# Mutating a helical minibinder against a DUF3788 domain-containing protein

The starting design was a helical minibinder of 75 residues, set against a bacterial DUF3788 domain-containing protein.

Target sequence: MNWNELFSVNQQPTYEEIKEFIGQGEPFWSELLSYIDFRYQVQPKMSYSKCSAQPGWNVKYQKSGKSLCTLYPMEGYFIALIVVGAKEEEEVEMALGTFTPYVQNLYRKTSCSCGGRWLMIEARDKSVLDDIKNLIAIRVKPKK

Starting binder: SRAEKRALLRAIKFLKKIVENFSDEEAFFAEPKLEQLEDEIEDSDDADLAEIAPAILEIAGEILRMIKRRRRRRR

In silico complex, binder last:
Amino acid sequence: MNWNELFSVNQQPTYEEIKEFIGQGEPFWSELLSYIDFRYQVQPKMSYSKCSAQPGWNVKYQKSGKSLCTLYPMEGYFIALIVVGAKEEEEVEMALGTFTPYVQNLYRKTSCSCGGRWLMIEARDKSVLDDIKNLIAIRVKPKK
Amino acid sequence: SRAEKRALLRAIKFLKKIVENFSDEEAFFAEPKLEQLEDEIEDSDDADLAEIAPAILEIAGEILRMIKRRRRRRR
Repeated sequence: MNWNELFSVNQQPTYEEIKEFIGQGEPFWSELLSYIDFRYQVQPKMSYSKCSAQPGWNVKYQKSGKSLCTLYPMEGYFIALIVVGAKEEEEVEMALGTFTPYVQNLYRKTSCSCGGRWLMIEARDKSVLDDIKNLIAIRVKPKK
Repeated sequence: SRAEKRALLRAIKFLKKIVENFSDEEAFFAEPKLEQLEDEIEDSDDADLAEIAPAILEIAGEILRMIKRRRRRRR
């Protein structure tokens, strides 16, 4: 059963239900949410999207007028949508060799626009999760 | 400005309407970006409109290219 069929616009999931759907990806999901809570002290916001490619409830974090990430629950993992804007481009490119091969390839294949790159990162393991954290920290410097 | 924010939100909502009839693959690249930008404008007084406005224009260009490809396929 698809995520958006399980939880319609009128049936907002709990965070426990999200973790149950994600299944084996739950440790990475929980670690990311804890990281953002600790380092940024912001609360997430749930939204429902009618987008046919990424339909259903998603979890959004924002700080200082910028998106930190948008998180899409998937079966077995999650997707993190992260922006590398024009202001972040130089710092990300200087550090690019330190990221996983997966994130390096994704960055290079993602088209650059005047507004930046939107990276749809599949969070399937710890090393990719660490890349996600580092990209968020480049987008908005943490207070802690 | 408030007027600038309102104009950008109207543009985003217009673009979202256009893409809602696209296939999953075509909508995948546009709608998540539009939703994230919409949230930045709506949820924060600190939104960087100088960064957001060019992003909307680039996304509109992507949508225009998708429309042209769809018209070719319908022949």

The binder lay with its second helix across the target's strands and loops. At one end, binder D24, F28, E31, P32 and E35 met the target loop from S49 to A53. In the middle, binder K33, Q36 and L37 rested against target W118, with Q36 also hydrogen-bonding to target S67 and T70. Farther along, binder D39, E40, D43 and D48 formed salt bridges with target K60, R139, K45 and K87, respectively.

All structures and outcomes here come from computed predictions, with no affinity measured. Each round mutated the best design so far, called the parent, and was judged against it.

## Round 1: A47L

The A47L variant was predicted to bind the target worse. Binder A47, in the loop after the second helix, had only grazed target G65. The leucine variant could not be placed confidently on the target, so it is only a guess that the larger side chain crowded this loop. Alanine stayed.

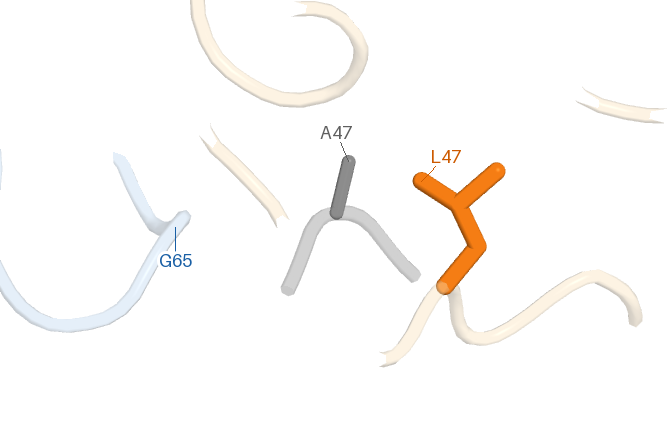
A47L near target G65, with the old side chain in gray, the new one in orange and target residues in blue. Only one of the repeated predictions is pictured each time, with dashes for its possible hydrogen bonds; a bond that most other predictions lack is treated as absent in the text.

## Round 2: D43T

According to the prediction, D43T made the binder no better or worse at holding the target. Binder D43, late in the second helix, had formed a salt bridge with target K45. Neutral threonine merely brushed target Q62 and G65, and binder Q36 lost its hydrogen bond to target T70. The salt bridge therefore seemed dispensable, as exposed ion pairs often are. The parent was kept.

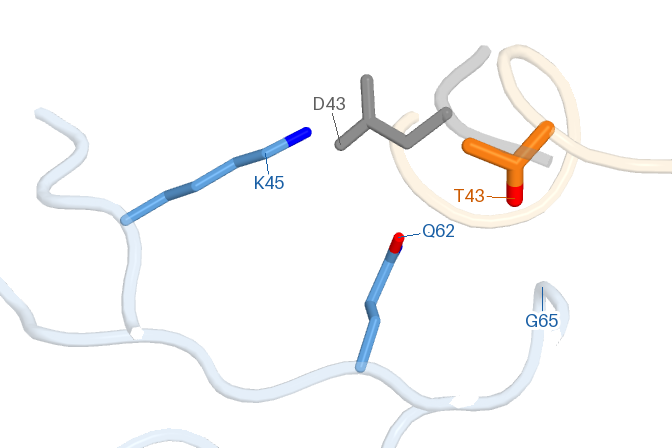
D43T with target K45, Q62 and G65.

## Round 3: E35T

Predicted binding to the target was reduced after E35T. From the second helix, binder E35 had hydrogen-bonded to target S49, and no reliable pose emerged with threonine. Being shorter, uncharged and less suited to a helix, threonine may have been unable to keep that link. It was not adopted.

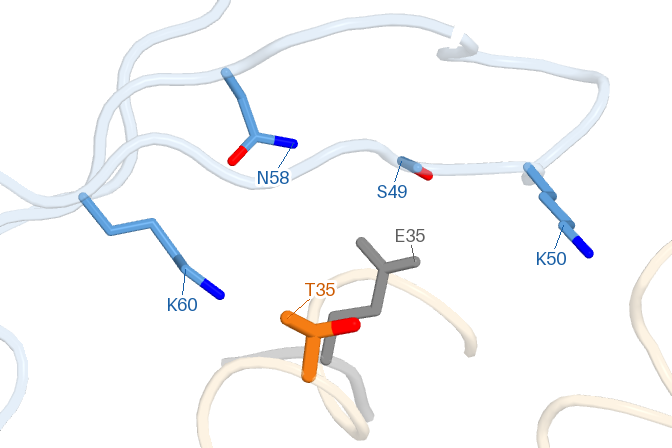
E35T with target S49, K50, N58 and K60.

## Round 4: E31S and E40D

With E31S and E40D together, binding was expected to decrease relative to the parent. Both positions lay in the second helix. Binder E31 had packed against target C51 and hydrogen-bonded to its backbone. Binder E40 had lain along target K66 and S67, bonding to the S67 backbone and pairing with target R139.

Both replacements shortened the reach of a polar side chain, but the modelled complex was too uncertain to show new contacts, and neither mutation can be blamed separately. Both were dropped.

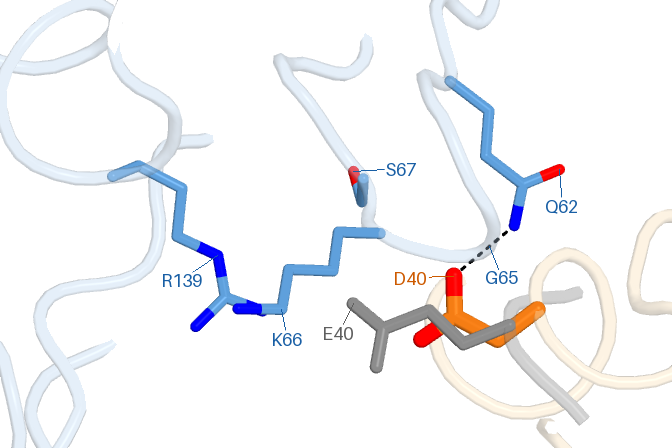
E40D with target Q62, G65, K66, S67 and R139.

## Round 5: E62T

When introduced into this binder, E62T had essentially no effect on predicted binding. Binder E62, in the third helix, had no consistent partner, and threonine made only glancing contact with target C114. Binder L37 also came off target W118. Position 62 appeared to be peripheral, and the parent stood.

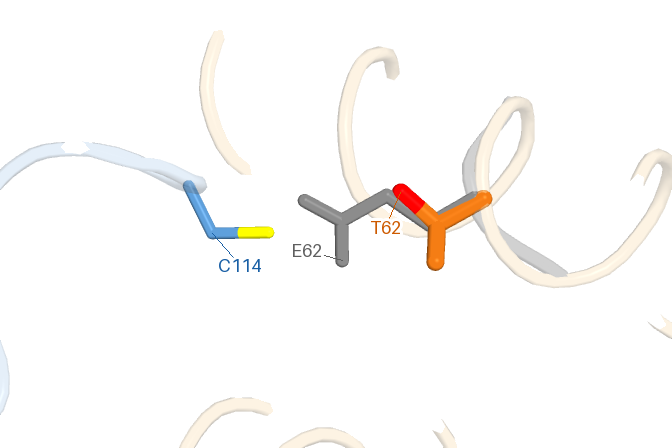
E62T near target C114, with the old binder laid onto the new pose.

## Round 6: A55W

The binder was changed by A55W, and a large enhancement of predicted binding followed. Binder A55, in the third helix, had scarcely reached target G115. Tryptophan packed against target V83, G85, C114, G116 and W118, and hydrogen-bonded to the backbone of target S113 and C114.

Glycines leave room for a broad ring to approach the backbone, while valine and tryptophan offer nonpolar surface. The indole probably filled space that alanine had left empty, outweighing the loss of the salt bridge between binder E40 and target R139. This variant became the parent.

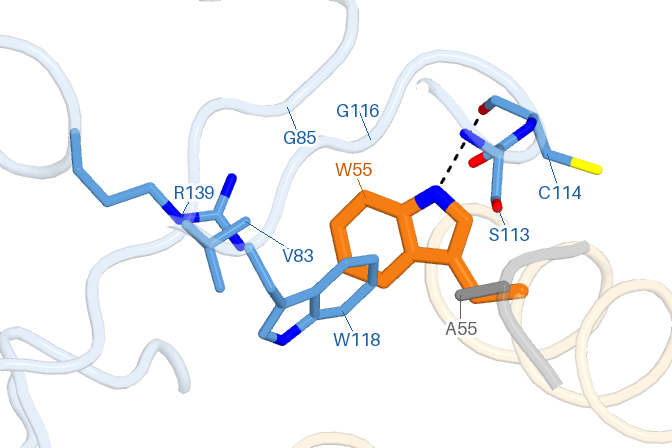
A55W with target V83, G85, S113, C114, G116, W118 and R139.

## Round 7: E58V

The E58V variant was predicted to bind the target far worse. Binder E58, one helical turn from W55, had packed against target S113 and C114. With valine, no trustworthy pose was found. Valine branches close to the backbone, which may have strained the helix or obstructed the target loop beside the tryptophan. The mutation was discarded.

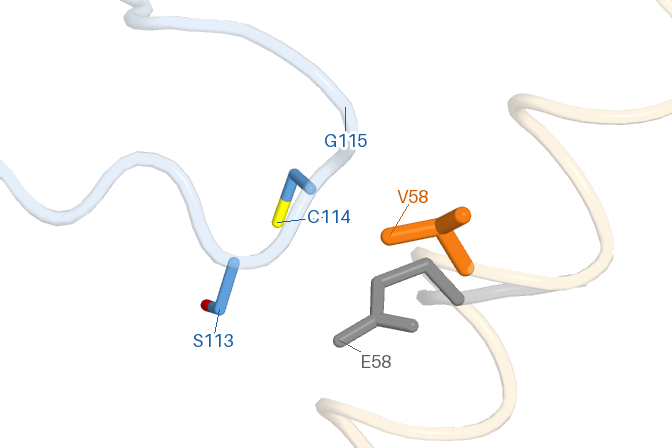
E58V with target S113, C114 and G115.

## Round 8: S23A

By the prediction, S23A left the binder's hold on the target about the same. Binder S23, in the loop before the second helix, had just skimmed target S52, and alanine had no lasting contact. The serine hydroxyl apparently added little. Binder Q36 lost contacts with target T70 and L81, though without an evident cost. The parent was unchanged.

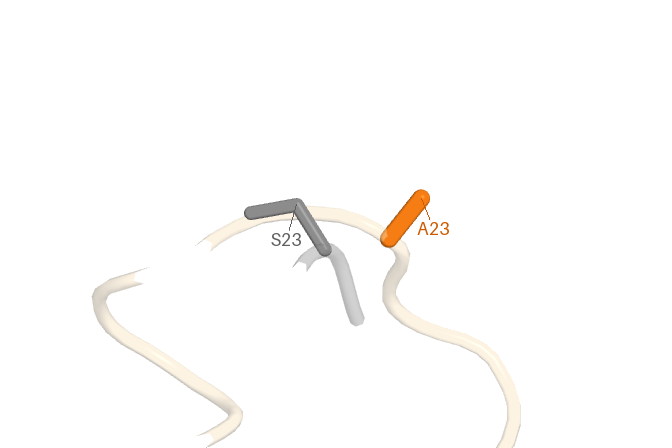
S23A, with no target residue close enough to be drawn.

## Round 9: E31G

Computed binding improved after E31G. In this parent, binder E31 packed against target C51 without the earlier hydrogen bond, and glycine kept only a faint contact there. Lost packing does not explain a gain, especially as glycine tends to destabilize helices. Possibly removing the glutamate relieved crowding or spared the cost of shielding its charge from water. E31G was carried forward alongside A55W.

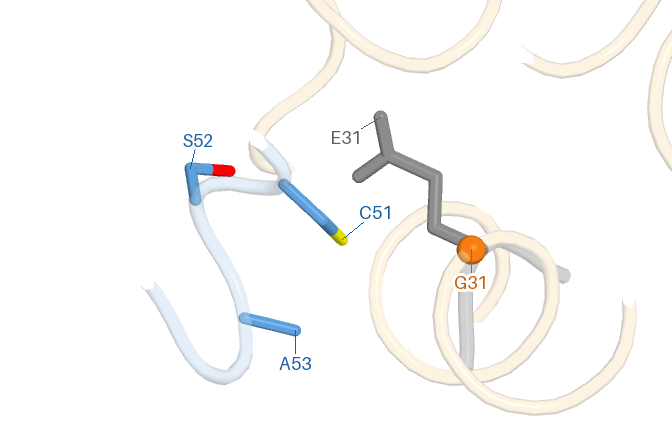
E31G with target C51, S52 and A53.

## Round 10: E35D

With E35D, binding was expected to fall far below that of the parent. Aspartate kept the hydrogen bond to target S49 but lost the packing that binder E35 had made there. Binder Q36 lost hydrogen bonds to target W118 and the L81 backbone, and the binder's F22 backbone let go of target S52. New contacts arose from binder V19, P32 and K33 to target C51, S52 and S113, respectively.

The shorter side chain may have shifted the helix in reaching its partner. Together with E35T, this suggested that glutamate's length mattered, since charge alone was not enough. E35 was retained.

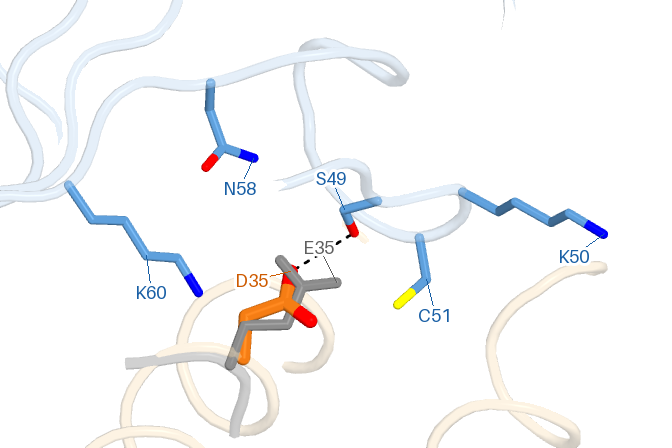
E35D with target S49, K50, C51, N58 and K60.

## Round 11: P54A

Introducing P54A impaired predicted binding. Binder P54, in the third helix, had packed against target C114, which alanine hardly reached. Binder W55 lost contact with target G85, and binder E51 lost its salt bridge to target R139.

A new hydrogen bond from binder E58 to target S113 did not compensate, nor did E51 moving away from the like charge of target E88. The rigid proline ring may have helped seat the neighbouring tryptophan, and it was kept.

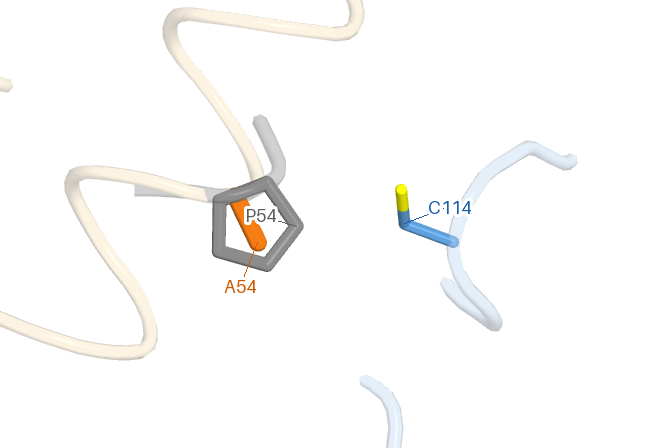
P54A beside target C114.

## Round 12: E40F

The next mutation was E40F, and the modelled result was a severe impairment of binding. Binder E40 had packed along target K66 and S67 and accepted a hydrogen bond from the S67 backbone. Phenylalanine cannot make that bond and brings a bulky ring to a polar surface. That explanation remains an inference, because the variant's position on the target was unresolved. The parent stayed.

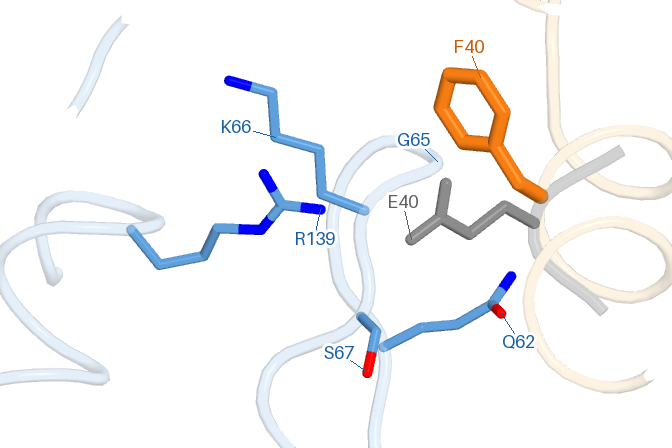
E40F with target Q62, G65, K66, S67 and R139.

## Round 13: F28L and E58G

The variant with F28L and E58G was predicted to bind the target better. In the second helix, binder F28 had packed against target S52 and A53, whereas leucine lay against A53 and M120, a nonpolar pair suited to it. In the third helix, glycine gave up the packing of binder E58 on target S113 and C114, keeping only a light touch on C114.

Binder D24 gained packing and a hydrogen bond with target S52, and binder W55 reached target G115, while binder F29 and P54 left target M120 and C114. Smaller side chains may have let the surfaces settle together, but neither mutation can take the credit alone. Both entered the parent.

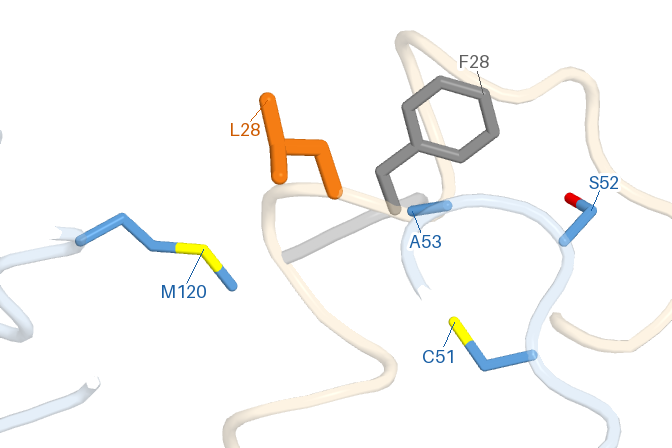
F28L with target C51, S52, A53 and M120.

## Round 14: Q36N and I59T

According to the prediction, Q36N with I59T made the binder much worse at holding the target. Binder Q36, central in the second helix, had hydrogen-bonded to target S67, T70, W118 and the L81 backbone, and packed against S67 and L81. Asparagine kept only the bond to S67. In the third helix, binder I59 and its replacement both sat loosely near target S113 and W118, threonine also brushing C114.

Binder D24 and L28 lost target S52 and M120, which binder E20 and F29 picked up. The contacts pointed toward position 36, though this pair could not separate the effects. Neither mutation was kept.

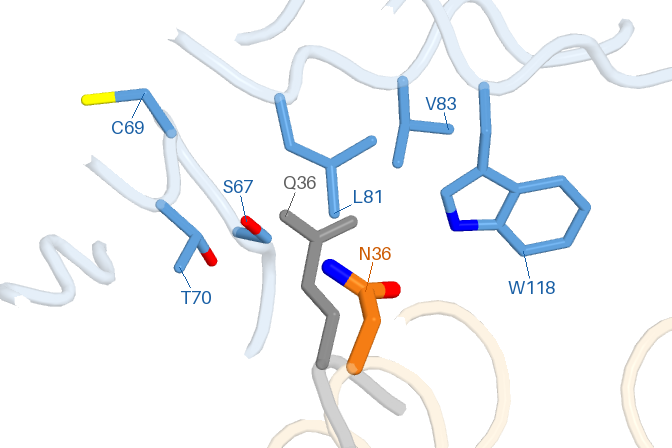
Q36N with target S67, C69, T70, L81, V83 and W118.

## Round 15: W55A

Predicted binding was reduced after W55A. Binder W55 had covered target V83, G85, C114 to G116 and W118, with a hydrogen bond to the C114 backbone. Alanine only grazed W118. The salt bridge from binder E40 to target R139 returned without making up the difference, supporting the idea that filling this space mattered more. Tryptophan remained.

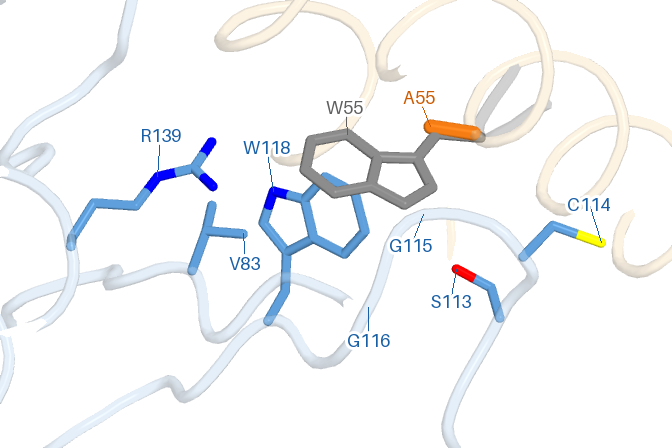
W55A with target V83, S113 to G116, W118 and R139.

## Round 16: Q36N and E40F

With Q36N and E40F combined, binding was expected to decrease. Binder N36 hydrogen-bonded to target T70 and Y72 and packed against T70 and W118, but lost glutamine's links to S67 and L81. Binder F40 lay on target Q62, G65 and K66, without glutamate's bond to the S67 backbone.

Binder E35 and D46 gained bonds to the target backbone, while L28, D39 and W55 each lost contacts. Releasing target S67 from both positions may have contributed to the decline. The pair was dropped.

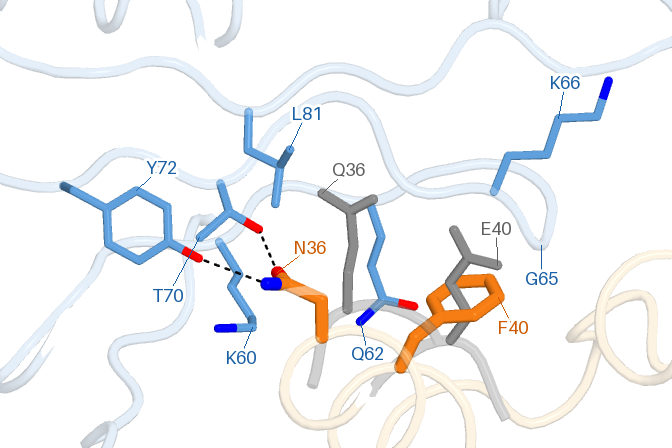
Q36N and E40F with target K60, Q62, G65, K66, T70, Y72 and L81.

## Round 17: K33Q

In this binder, K33Q impaired computed binding. Both lysine and glutamine packed against target W118 from the second helix. The hydrogen bond of binder W55 moved from the target's C114 backbone to that of G115, binder I59 gained target C114, and binder P32 lost target M120. These changes give no clear cause, although lysine's long, positively charged side chain may suit an aromatic face better. K33 stayed.

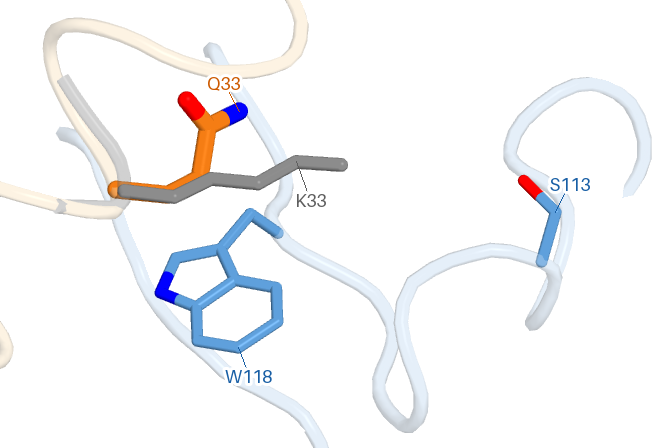
K33Q with target S113 and W118.

## Round 18: Q36N

The binder was changed by Q36N alone, and predicted binding weakened. Asparagine hydrogen-bonded to target S67 and W118 and packed against W118, but lost glutamine's contacts with T70 and L81. Binder L28 and P32 came away from target M120, while binder E40 regained target R139.

Across the variants carrying N36, the shorter amide never reproduced glutamine's network, suggesting a lack of reach. The drop was milder than in round 14, so I59T probably added to that loss. Q36 was retained.

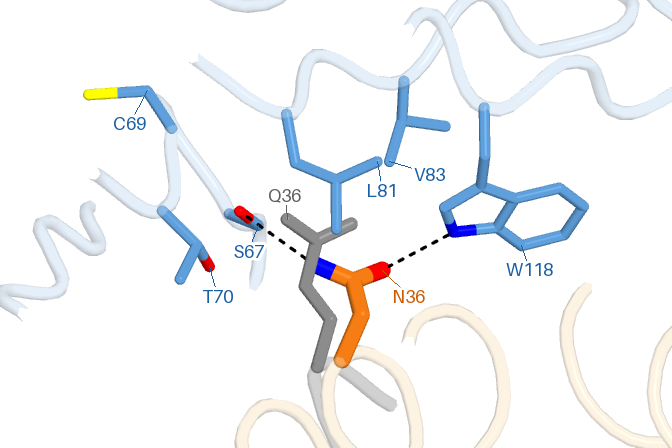
Q36N with target S67, C69, T70, L81, V83 and W118.

## The final design

The best design came from round 13 and carried F28L, E31G, A55W and E58G. It had a confidently modelled interface and was predicted to bind far better than the start.

Final binder: SRAEKRALLRAIKFLKKIVENFSDEEALFAGPKLEQLEDEIEDSDDADLAEIAPWILGIAGEILRMIKRRRRRRR

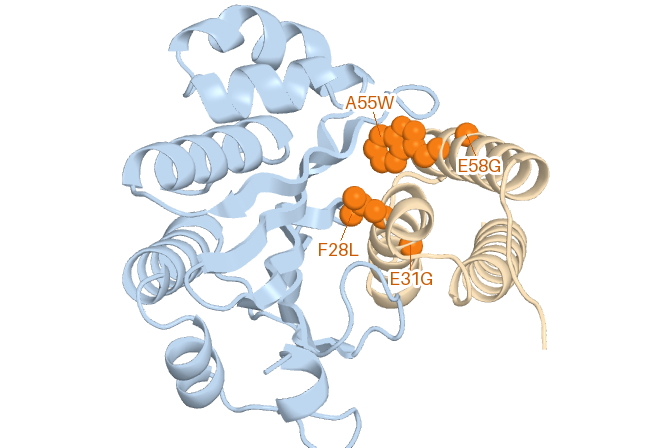
The final complex, with the target in pale blue, the binder in pale orange and side chains that differ from the start as orange spheres.

## What this target wants from a binder

The predictions favor tryptophan at binder position 55, filling the space between target V83, W118 and the glycine-rich loop around C114, with proline before it. Along the second helix they favor long polar side chains: K33 against target W118, E35 reaching target S49, Q36 linking target S67, T70, L81 and W118, and E40 meeting the target's S67 backbone.

Less bulk was favored elsewhere, with glycine at binder position 31 and, as a pair, leucine at 28 and glycine at 58. Binder positions 23, 43 and 62 tolerated the replacements tried, and salt bridges to target K45 or from binder E40 to target R139 seemed expendable.

The predictions argue against shortening binder residues 35, 36 or 55, and against glutamine at 33, phenylalanine at 40, leucine at 47, alanine at 54 or valine at 58.